# Fitting a minibinder to a DUF5615 protein

A lone tyrosine marks one side of a helical site on the DUF5615 domain-containing protein of Desulfatirhabdium butyrativorans. Nearby lie charged side chains and a hydrophobic strip of leucine, methionine, cysteine and valine. A 73-residue minibinder faces this surface with two helices. All structures and binding outcomes here come from computation, not measurement.

Target sequence: MRVKLDECVDVRLKARFESYGHDTETVYSEKVSGASDSSIYELCLLEKRALVTQDMDFGNPFRFDPLPTEGIIVLRNPSQGLSELALLVEMTLLHLCVEISAGHLWVVGKQGIRIWPA

Starting binder: SSIEEIDRDLQFHTTLLNLALGYIQVLKREIKRNAGDRARVARNRARVARIKRDVPRLRRIIARLQAERAAAQ

Predicted structure:
């Protein structure tokens, strides 16, 4: 799958996505440019990439409609810890082996993965 | 406390291991159900192989955390 990570992500997390066969890009250069949430969403549409983000603003499907996208995957990491982020990434990678993200919002947390629409 | 942190991490990695093992079974059922779709079978076999490759890493993390917990008591 083609994936966009919307944060400056440790190279090891990008490598984890690539180890599962995902063509992965980061928004590192766009953070340097100051890209907005709407610009990130539109870029993922243009590039046909699923978005993986810690920004809970993307968890509102009425602001950021998942239907035209390759998927919007929001990692709920309230502690902001790197080890907790890594665990949510592992849950995401496993679930991508069994479910299609295209057209869906995924909210990934310690308690599980919520998918909209069901 | 450090025991609470170890227990939280242990629970999380145990959950990941159980998810990994469960997804392998889901994919194996899909391979059997869709045996005539060779492209789908090949994709699902590759997914099983990737998950299986990660299982030993998860088991090592869990074993390390169990040892740390025992040392912390």
């Amino acid at each position: 799958m083609r994936v966009k990570l919307d944060e400056c992500v440790d190279v090891r997390l990008k490598a984890r996505f690539e180890s599962y066969g995902h063509d992965t890009e980061t928004v590192y250069s766009e953070k340097v440019s100051g890209a907005s949430d709407s610009s990130i969403y539109e870029l993922c549409l243009l590039e046909k990439r699923a978005l993986v983000t810690q920004d809970m603003d993307f968890g509102n499907p009425f602001r950021f409609d998942p239907l035209p996208t390759e998927g919007i995957i929001v990692l709920r990491n309230p502690s902001q810890g790197l080890s907790e982020l890594a665990l949510l990434v592992e849950m995401t990678l496993l679930h991508l082996c069994v479910e299609i993200s295209a057209g869906h919002l995924w909210v990934v947390g310690k308690q599980g993965i919520r998918i909209w629409p069901a | 406390s450090s025991i609470e942190e170890i227990d939280r991490d242990l629970q999380f990695h145990t959950t990941l291991l159980n998810l990994a093992l469960g997804y392998i079974q889901v994919l194996k059922r899909e391979i059997k159900r869709n045996a005539g779709d060779r492209a789908r079978v090949a994709r699902n076999r590759a997914r099983v192989a990737r998950i299986k490759r990660d299982v030993p890493r998860l088991r090592r993390i869990i074993a390390r955390l169990q040892a740390e917990r025992a040392a912390a008591q």

Every substitution is in the binder. Each mutant is built on and compared with the baseline, the best design so far.

## The hydrophobic strip

What happens with L19V+A20D, where L19 grazes target L94 and A20 rests against it? Predicted binding is reduced, and the mutant cannot be placed reliably on the target. Pressing a charged aspartate against leucine is a plausible cost, though the valine may contribute.

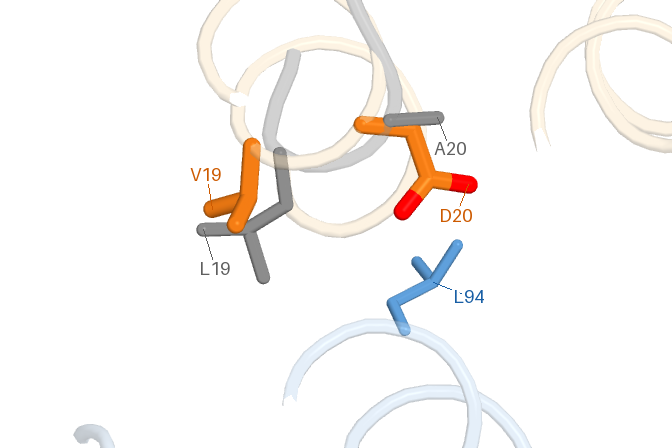
L19V+A20D is laid onto the baseline pose near target L94, with old side chains gray, new ones orange and target residues blue. Here and below, any dashes link polar atoms that lie close in one sampled model; only those that persist from model to model count as bonds in the text.

Binder Y23 lies against target L94, H95 and V98 and hydrogen-bonds to H95, so how does Y23K fare? It reduces predicted binding and leaves the pose uncertain. Lysine probably suits this largely nonpolar patch less well than an uncharged ring.

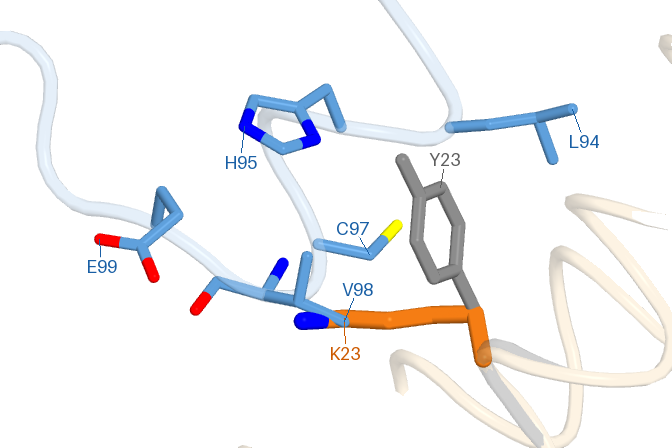
Y23K is overlaid on the baseline pose beside target L94, H95 and V98.

What follows from L16R+A20G, given that L16 touches target E90 and M91 while A20 meets target L94? Predicted binding is reduced, with no dependable pose. Arginine could in principle pair with the glutamate, but it brings charge near methionine, while glycine removes a methyl group and may loosen the helix. Either could be responsible.

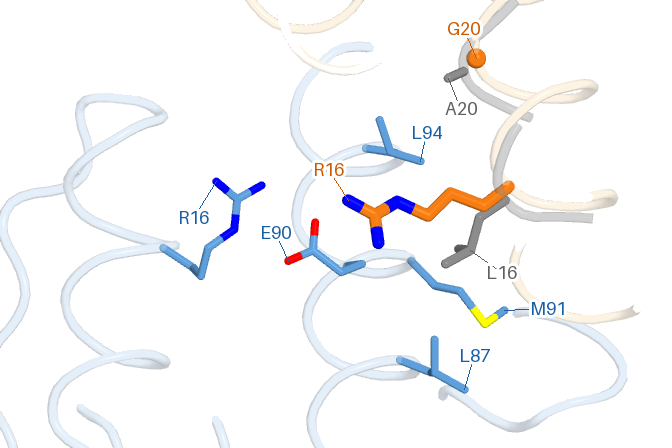
L16R+A20G is overlaid on the baseline pose near target E90, M91 and L94.

## The tyrosine edge and positions off the interface

Binder R50 leans on target Y20 and hydrogen-bonds to its backbone, while R53 brushes target S19. What does R50A+R53K do? Predicted binding is essentially unchanged, and the baseline stays. A50 still touches target Y20, K53 makes no lasting contact, and binder R8 no longer sits near the similarly charged target K110. The arginine's hydrogen bond appears dispensable.

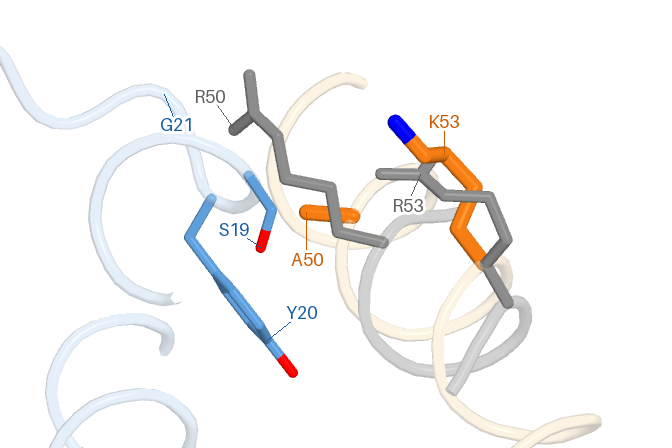
R50A+R53K is shown beside target S19, Y20 and G21.

How about L21K+R40L, at two positions that make no sustained contact with the target? Predicted binding stays about level, so the pair is not kept. Neither new side chain engages the target, which may explain the result, although binder A20 and I51 both lose contact with target L94.

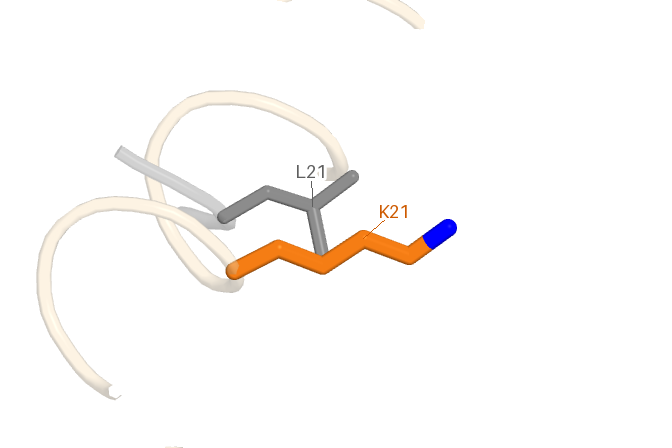
L21K is shown with no target residue near enough to draw.

## Along the first helix and across to the tyrosine

What does Y23D do in place of the ring that covers target L94, H95 and V98? Predicted binding is reduced, and no clear pose emerges. Since both a positive and a negative residue fare poorly here, the likely problem is exchanging a nonpolar surface for charge of either sign.

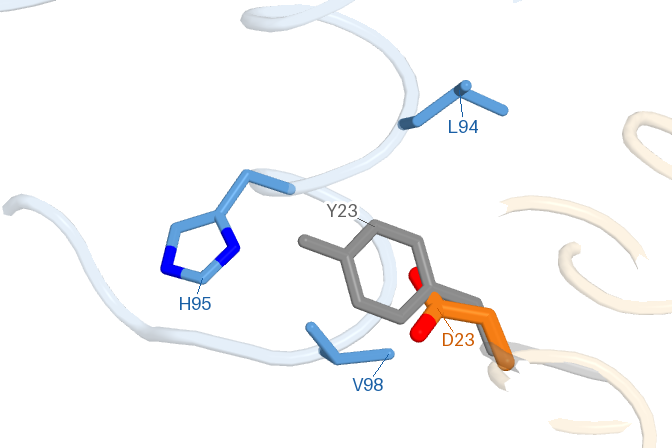
Y23D is overlaid on the baseline pose against target L94, H95 and V98.

What comes of L16K+R50E, replacing the leucine on target E90 and M91 and the arginine on target Y20? The pair reduces predicted binding, and its placement is unresolved. Both mutants with a positive charge at position 16 have lost ground, suggesting a hydrophobic preference, but neither isolates that substitution.

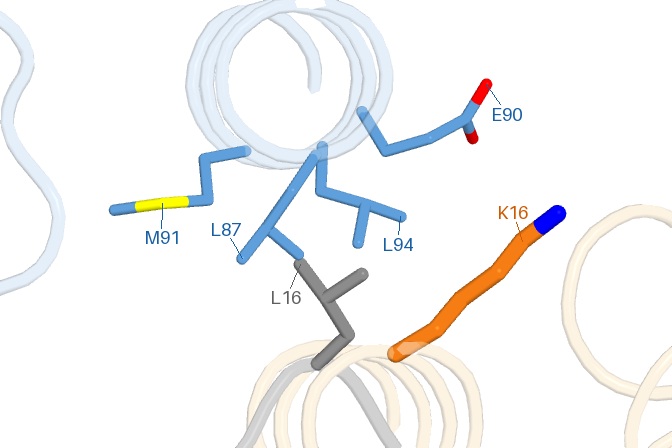
L16K is shown among target L87, E90, M91 and L94.

Binder F12 spreads over target L87, M91 and K110, and R50 holds target Y20. How does G12 with Q50, the mutant F12G+R50Q, compare? Predicted binding is greatly improved, and this becomes the baseline.

G12 only skims target L87, while binder L16 gains contact with that leucine and binder R8 is no longer close to target K110. Q50 stays against target Y20 and hydrogen-bonds to the backbone of target S19. Removing the ring may let the first helix settle more snugly, though this mutant cannot divide the credit between its substitutions.

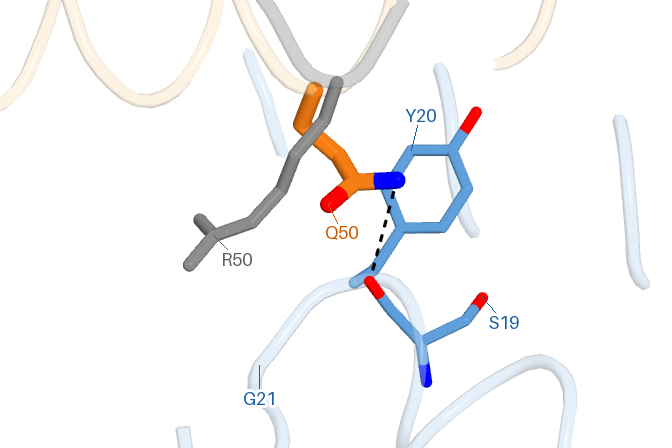
R50Q is shown next to target S19, Y20 and G21.

What is the effect of D9Q, where the aspartate only brushes target S83? Predicted binding is improved, and Q9 joins G12 and Q50 in the baseline. The glutamine lightly touches target S83, E84 and L87. Its longer reach may help, as may removing a negative charge near that glutamate.

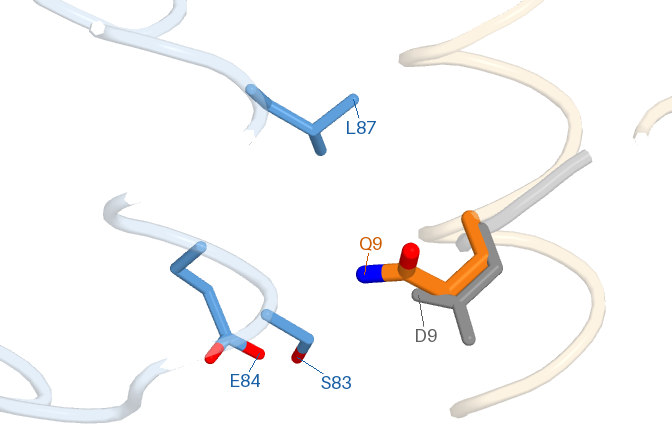
D9Q is shown alongside target S83, E84 and L87.

## The salt bridges and the neighboring strip

Binder A20 sits on target L94, and R57 forms a salt bridge with target E90 while lying near the positive target R16. What does A20P+R57Q bring? A large reduction in predicted binding follows, without a trustworthy pose. Proline lacks the backbone hydrogen a helix normally uses for bonding, and glutamine cannot form a salt bridge, so both are suspects.

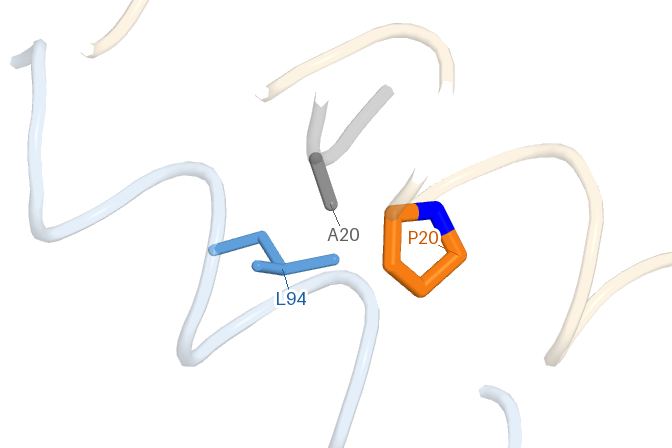
A20P is shown facing target L94.

How does H13R+D54S fare, when H13 rests on target L87, and D54 forms a salt bridge with target R16 and a hydrogen bond with target Y20? Predicted binding is sharply reduced. R13 merely grazes target S83 and L87, S54 has no stable partner, and binder R57 loses its bridge to target E90. Disruption of this charged network is a likely cause, possibly compounded by looser packing at position 13.

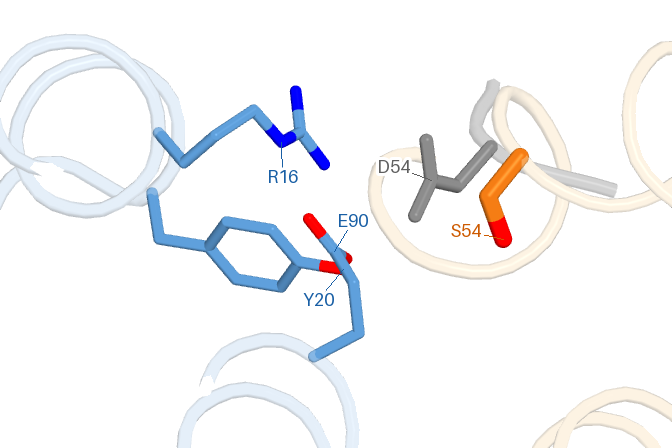
D54S is shown with target R16, Y20 and E90.

What about Y23R+D54N, which replaces the ring on target L94, H95 and V98 along with the aspartate bonded to target R16 and Y20? This greatly reduces predicted binding, and the binder's position is uncertain. Arginine again puts charge on the hydrophobic strip, while asparagine keeps the aspartate's shape without its charge. Both may carry a cost.

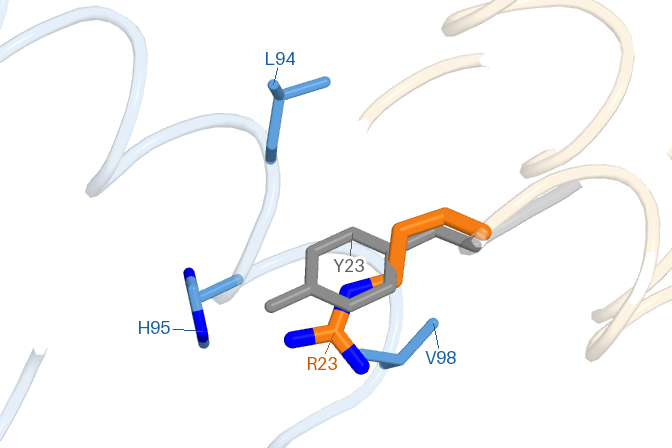
Y23R is shown near target L94, H95 and V98.

Binder L19 makes only glancing contact with target M91 and L94, so what does L19M change? Predicted binding is about the same, and leucine stays. The flexible methionine does nestle against both target residues, but the fuller contact brings no evident gain.

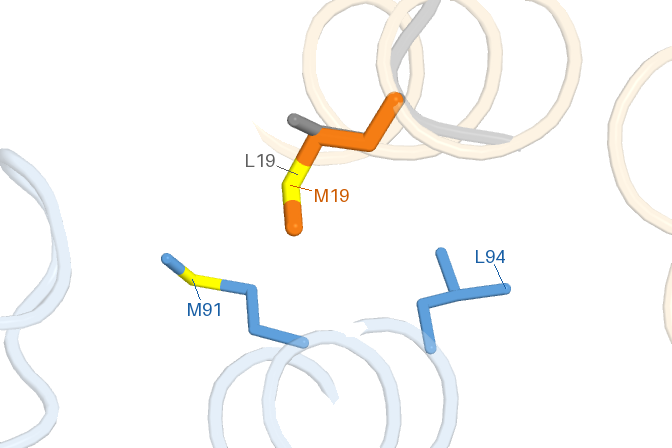
L19M is shown beside target M91 and L94.

What does L58Y do at a position with no persistent target contact? It leaves predicted binding essentially unchanged and is not adopted. Y58 lies against target E90 and hydrogen-bonds to it, while binder L16 gains contact with target L94 and binder Q50 with target S19. The new bond may only repay the cost of displacing water from the glutamate.

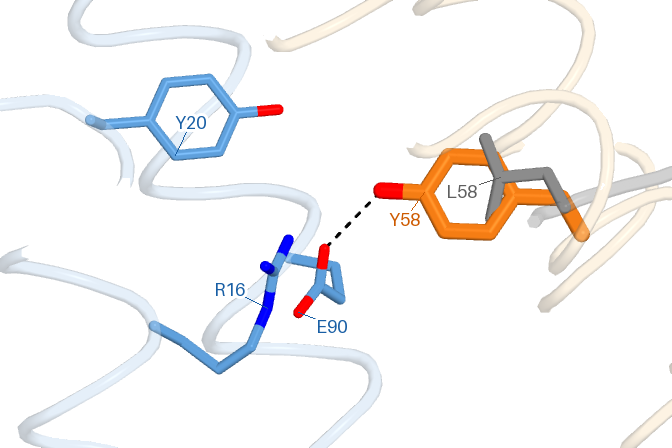
L58Y is shown with target R16, Y20 and E90.

How does Y23V+D54E compare, again changing the tyrosine on target L94, H95 and V98 and the aspartate that engages target R16 and Y20? Predicted binding holds roughly steady, and the baseline is retained.

V23 touches target L94 and V98, and E54 keeps the bridge to target R16, although the hydrogen bonds to target H95 and Y20 disappear. Nearby packing shifts, with binder L16 trading target L87 for L94. Nonpolar character at position 23 and negative charge at 54 seem to matter more than exact shape.

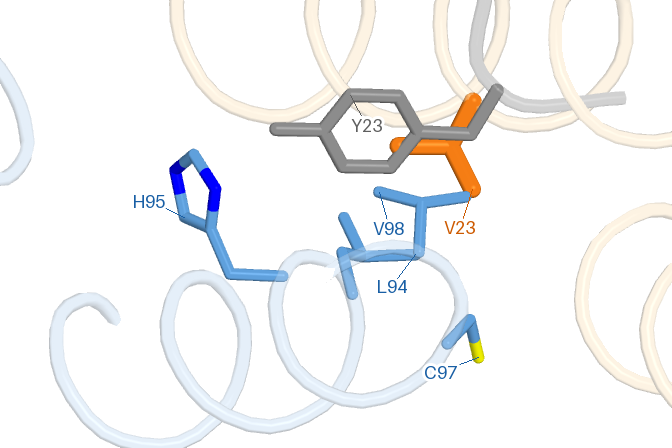
Y23V is shown against target L94, H95, C97 and V98.

## Around target L87 and C97

Binder G12 skims target L87, while R47 lies along target C97 and hydrogen-bonds to its backbone. What results from G12F+R47M? Predicted binding is strongly reduced. F12 meets target A86 and L87, and M47 touches target C97 without the hydrogen bond. Binder L16 loses target L87, and binder D54 loses its bond to target Y20. The ring may displace the helix, but the methionine could share the blame.

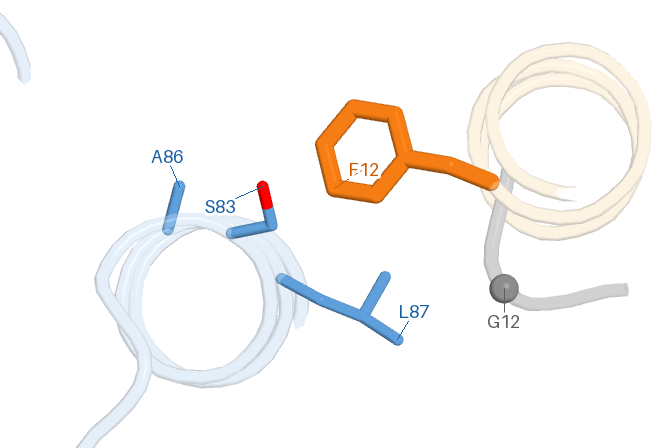
G12F is shown near target S83, A86 and L87.

What happens when G12W alone replaces the glycine that brushes target L87? Here too predicted binding is greatly reduced, even though W12 presses against target L87 and K110. This isolates position 12 and suggests that a large ring there hinders the overall fit despite making contacts of its own.

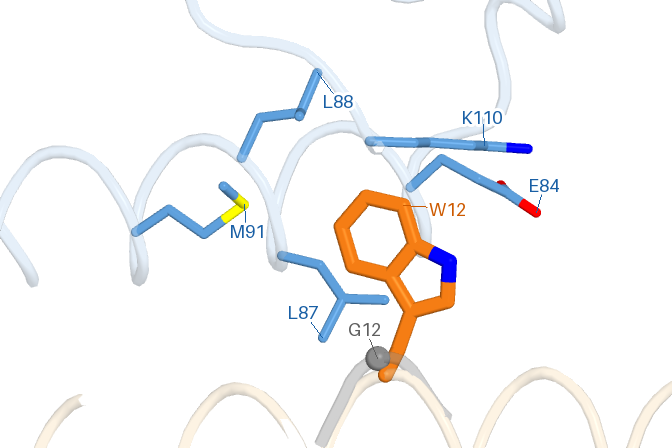
G12W is shown among target E84, L87, M91 and K110.

And how does the smaller substitution G12V fare at that same light contact with target L87? The reduction in predicted binding is again large. V12 settles on that leucine, but binder H13 loses it, binder L16 loses target M91, and binder D54 no longer bonds to target Y20. Even valine appears bulky enough to disturb the interface well beyond its own position.

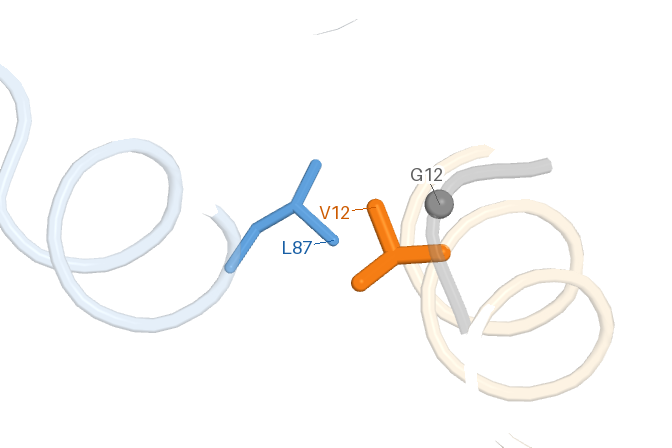
G12V is shown facing target L87.

Binder Q9 lightly touches target S83, E84 and L87, and R47 grips target C97. What does Q9N+R47Q do? Predicted binding is reduced. N9 brushes only target S83, whereas Q47 preserves both the packing and the backbone hydrogen bond at target C97. Shorter reach at position 9 would fit the earlier result with aspartate, though losing the charge at 47 may also matter.

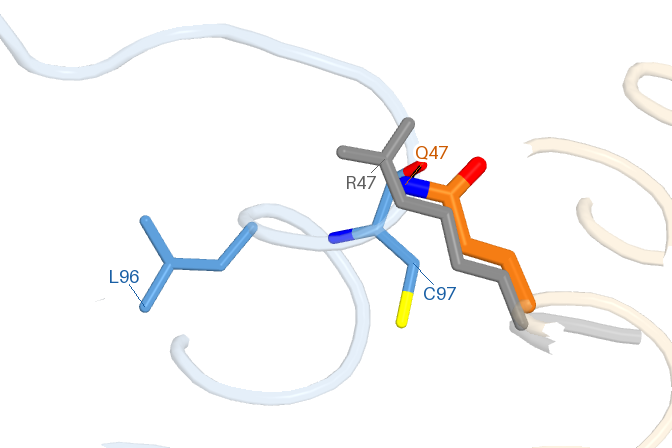
R47Q is shown beside target L96 and C97.

## The whole interface

The best design is F12G+R50Q+D9Q, with greatly improved predicted binding over the start and a confidently modelled interface.

Final binder: SSIEEIDRQLQGHTTLLNLALGYIQVLKREIKRNAGDRARVARNRARVAQIKRDVPRLRRIIARLQAERAAAQ

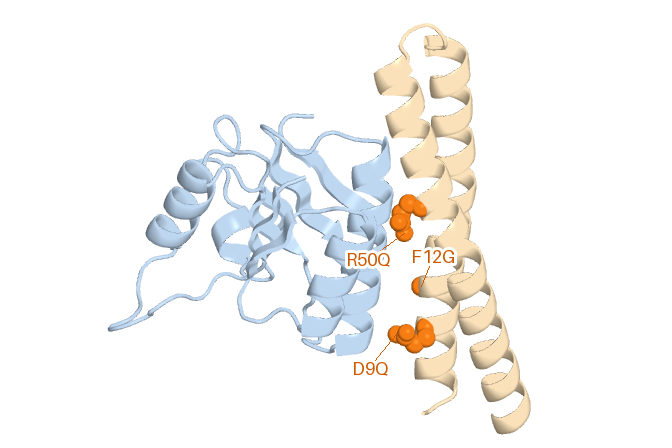
The final complex is shown with the target pale blue, the binder pale orange and the side chains that differ from the start as orange spheres.

The predictions favor a binder that covers the target's hydrophobic strip with uncharged side chains from its first helix. Binder H13 and L16 meet target L87, with L16 extending to target E90 and M91. Binder A20 meets target L94, and binder Y23 and L27 cover target V98. Position 23 appears to accept valine as well as tyrosine.

Near target L87, the predictions prefer glycine at binder position 12 to every larger residue tried, despite its usual cost in a helix. At position 9, they favor the longer, neutral glutamine over aspartate.

On the second helix, the favored design pairs an acidic residue at 54 with target R16, and R57 with target E90. Binder R47 and I51 rest on target C97, while Q50 touches target Y20 from a position that seems more forgiving.

The predictions argue most directly against bulk at binder position 12 and charge at 23. From paired substitutions, they also caution against positive charge at 16, against aspartate, glycine or proline at 20, and against neutralizing either salt bridge. Added contacts at 19 or 58 bring no clear predicted benefit, so the priority is to leave room at position 12 while preserving the nonpolar packing and charge pairs.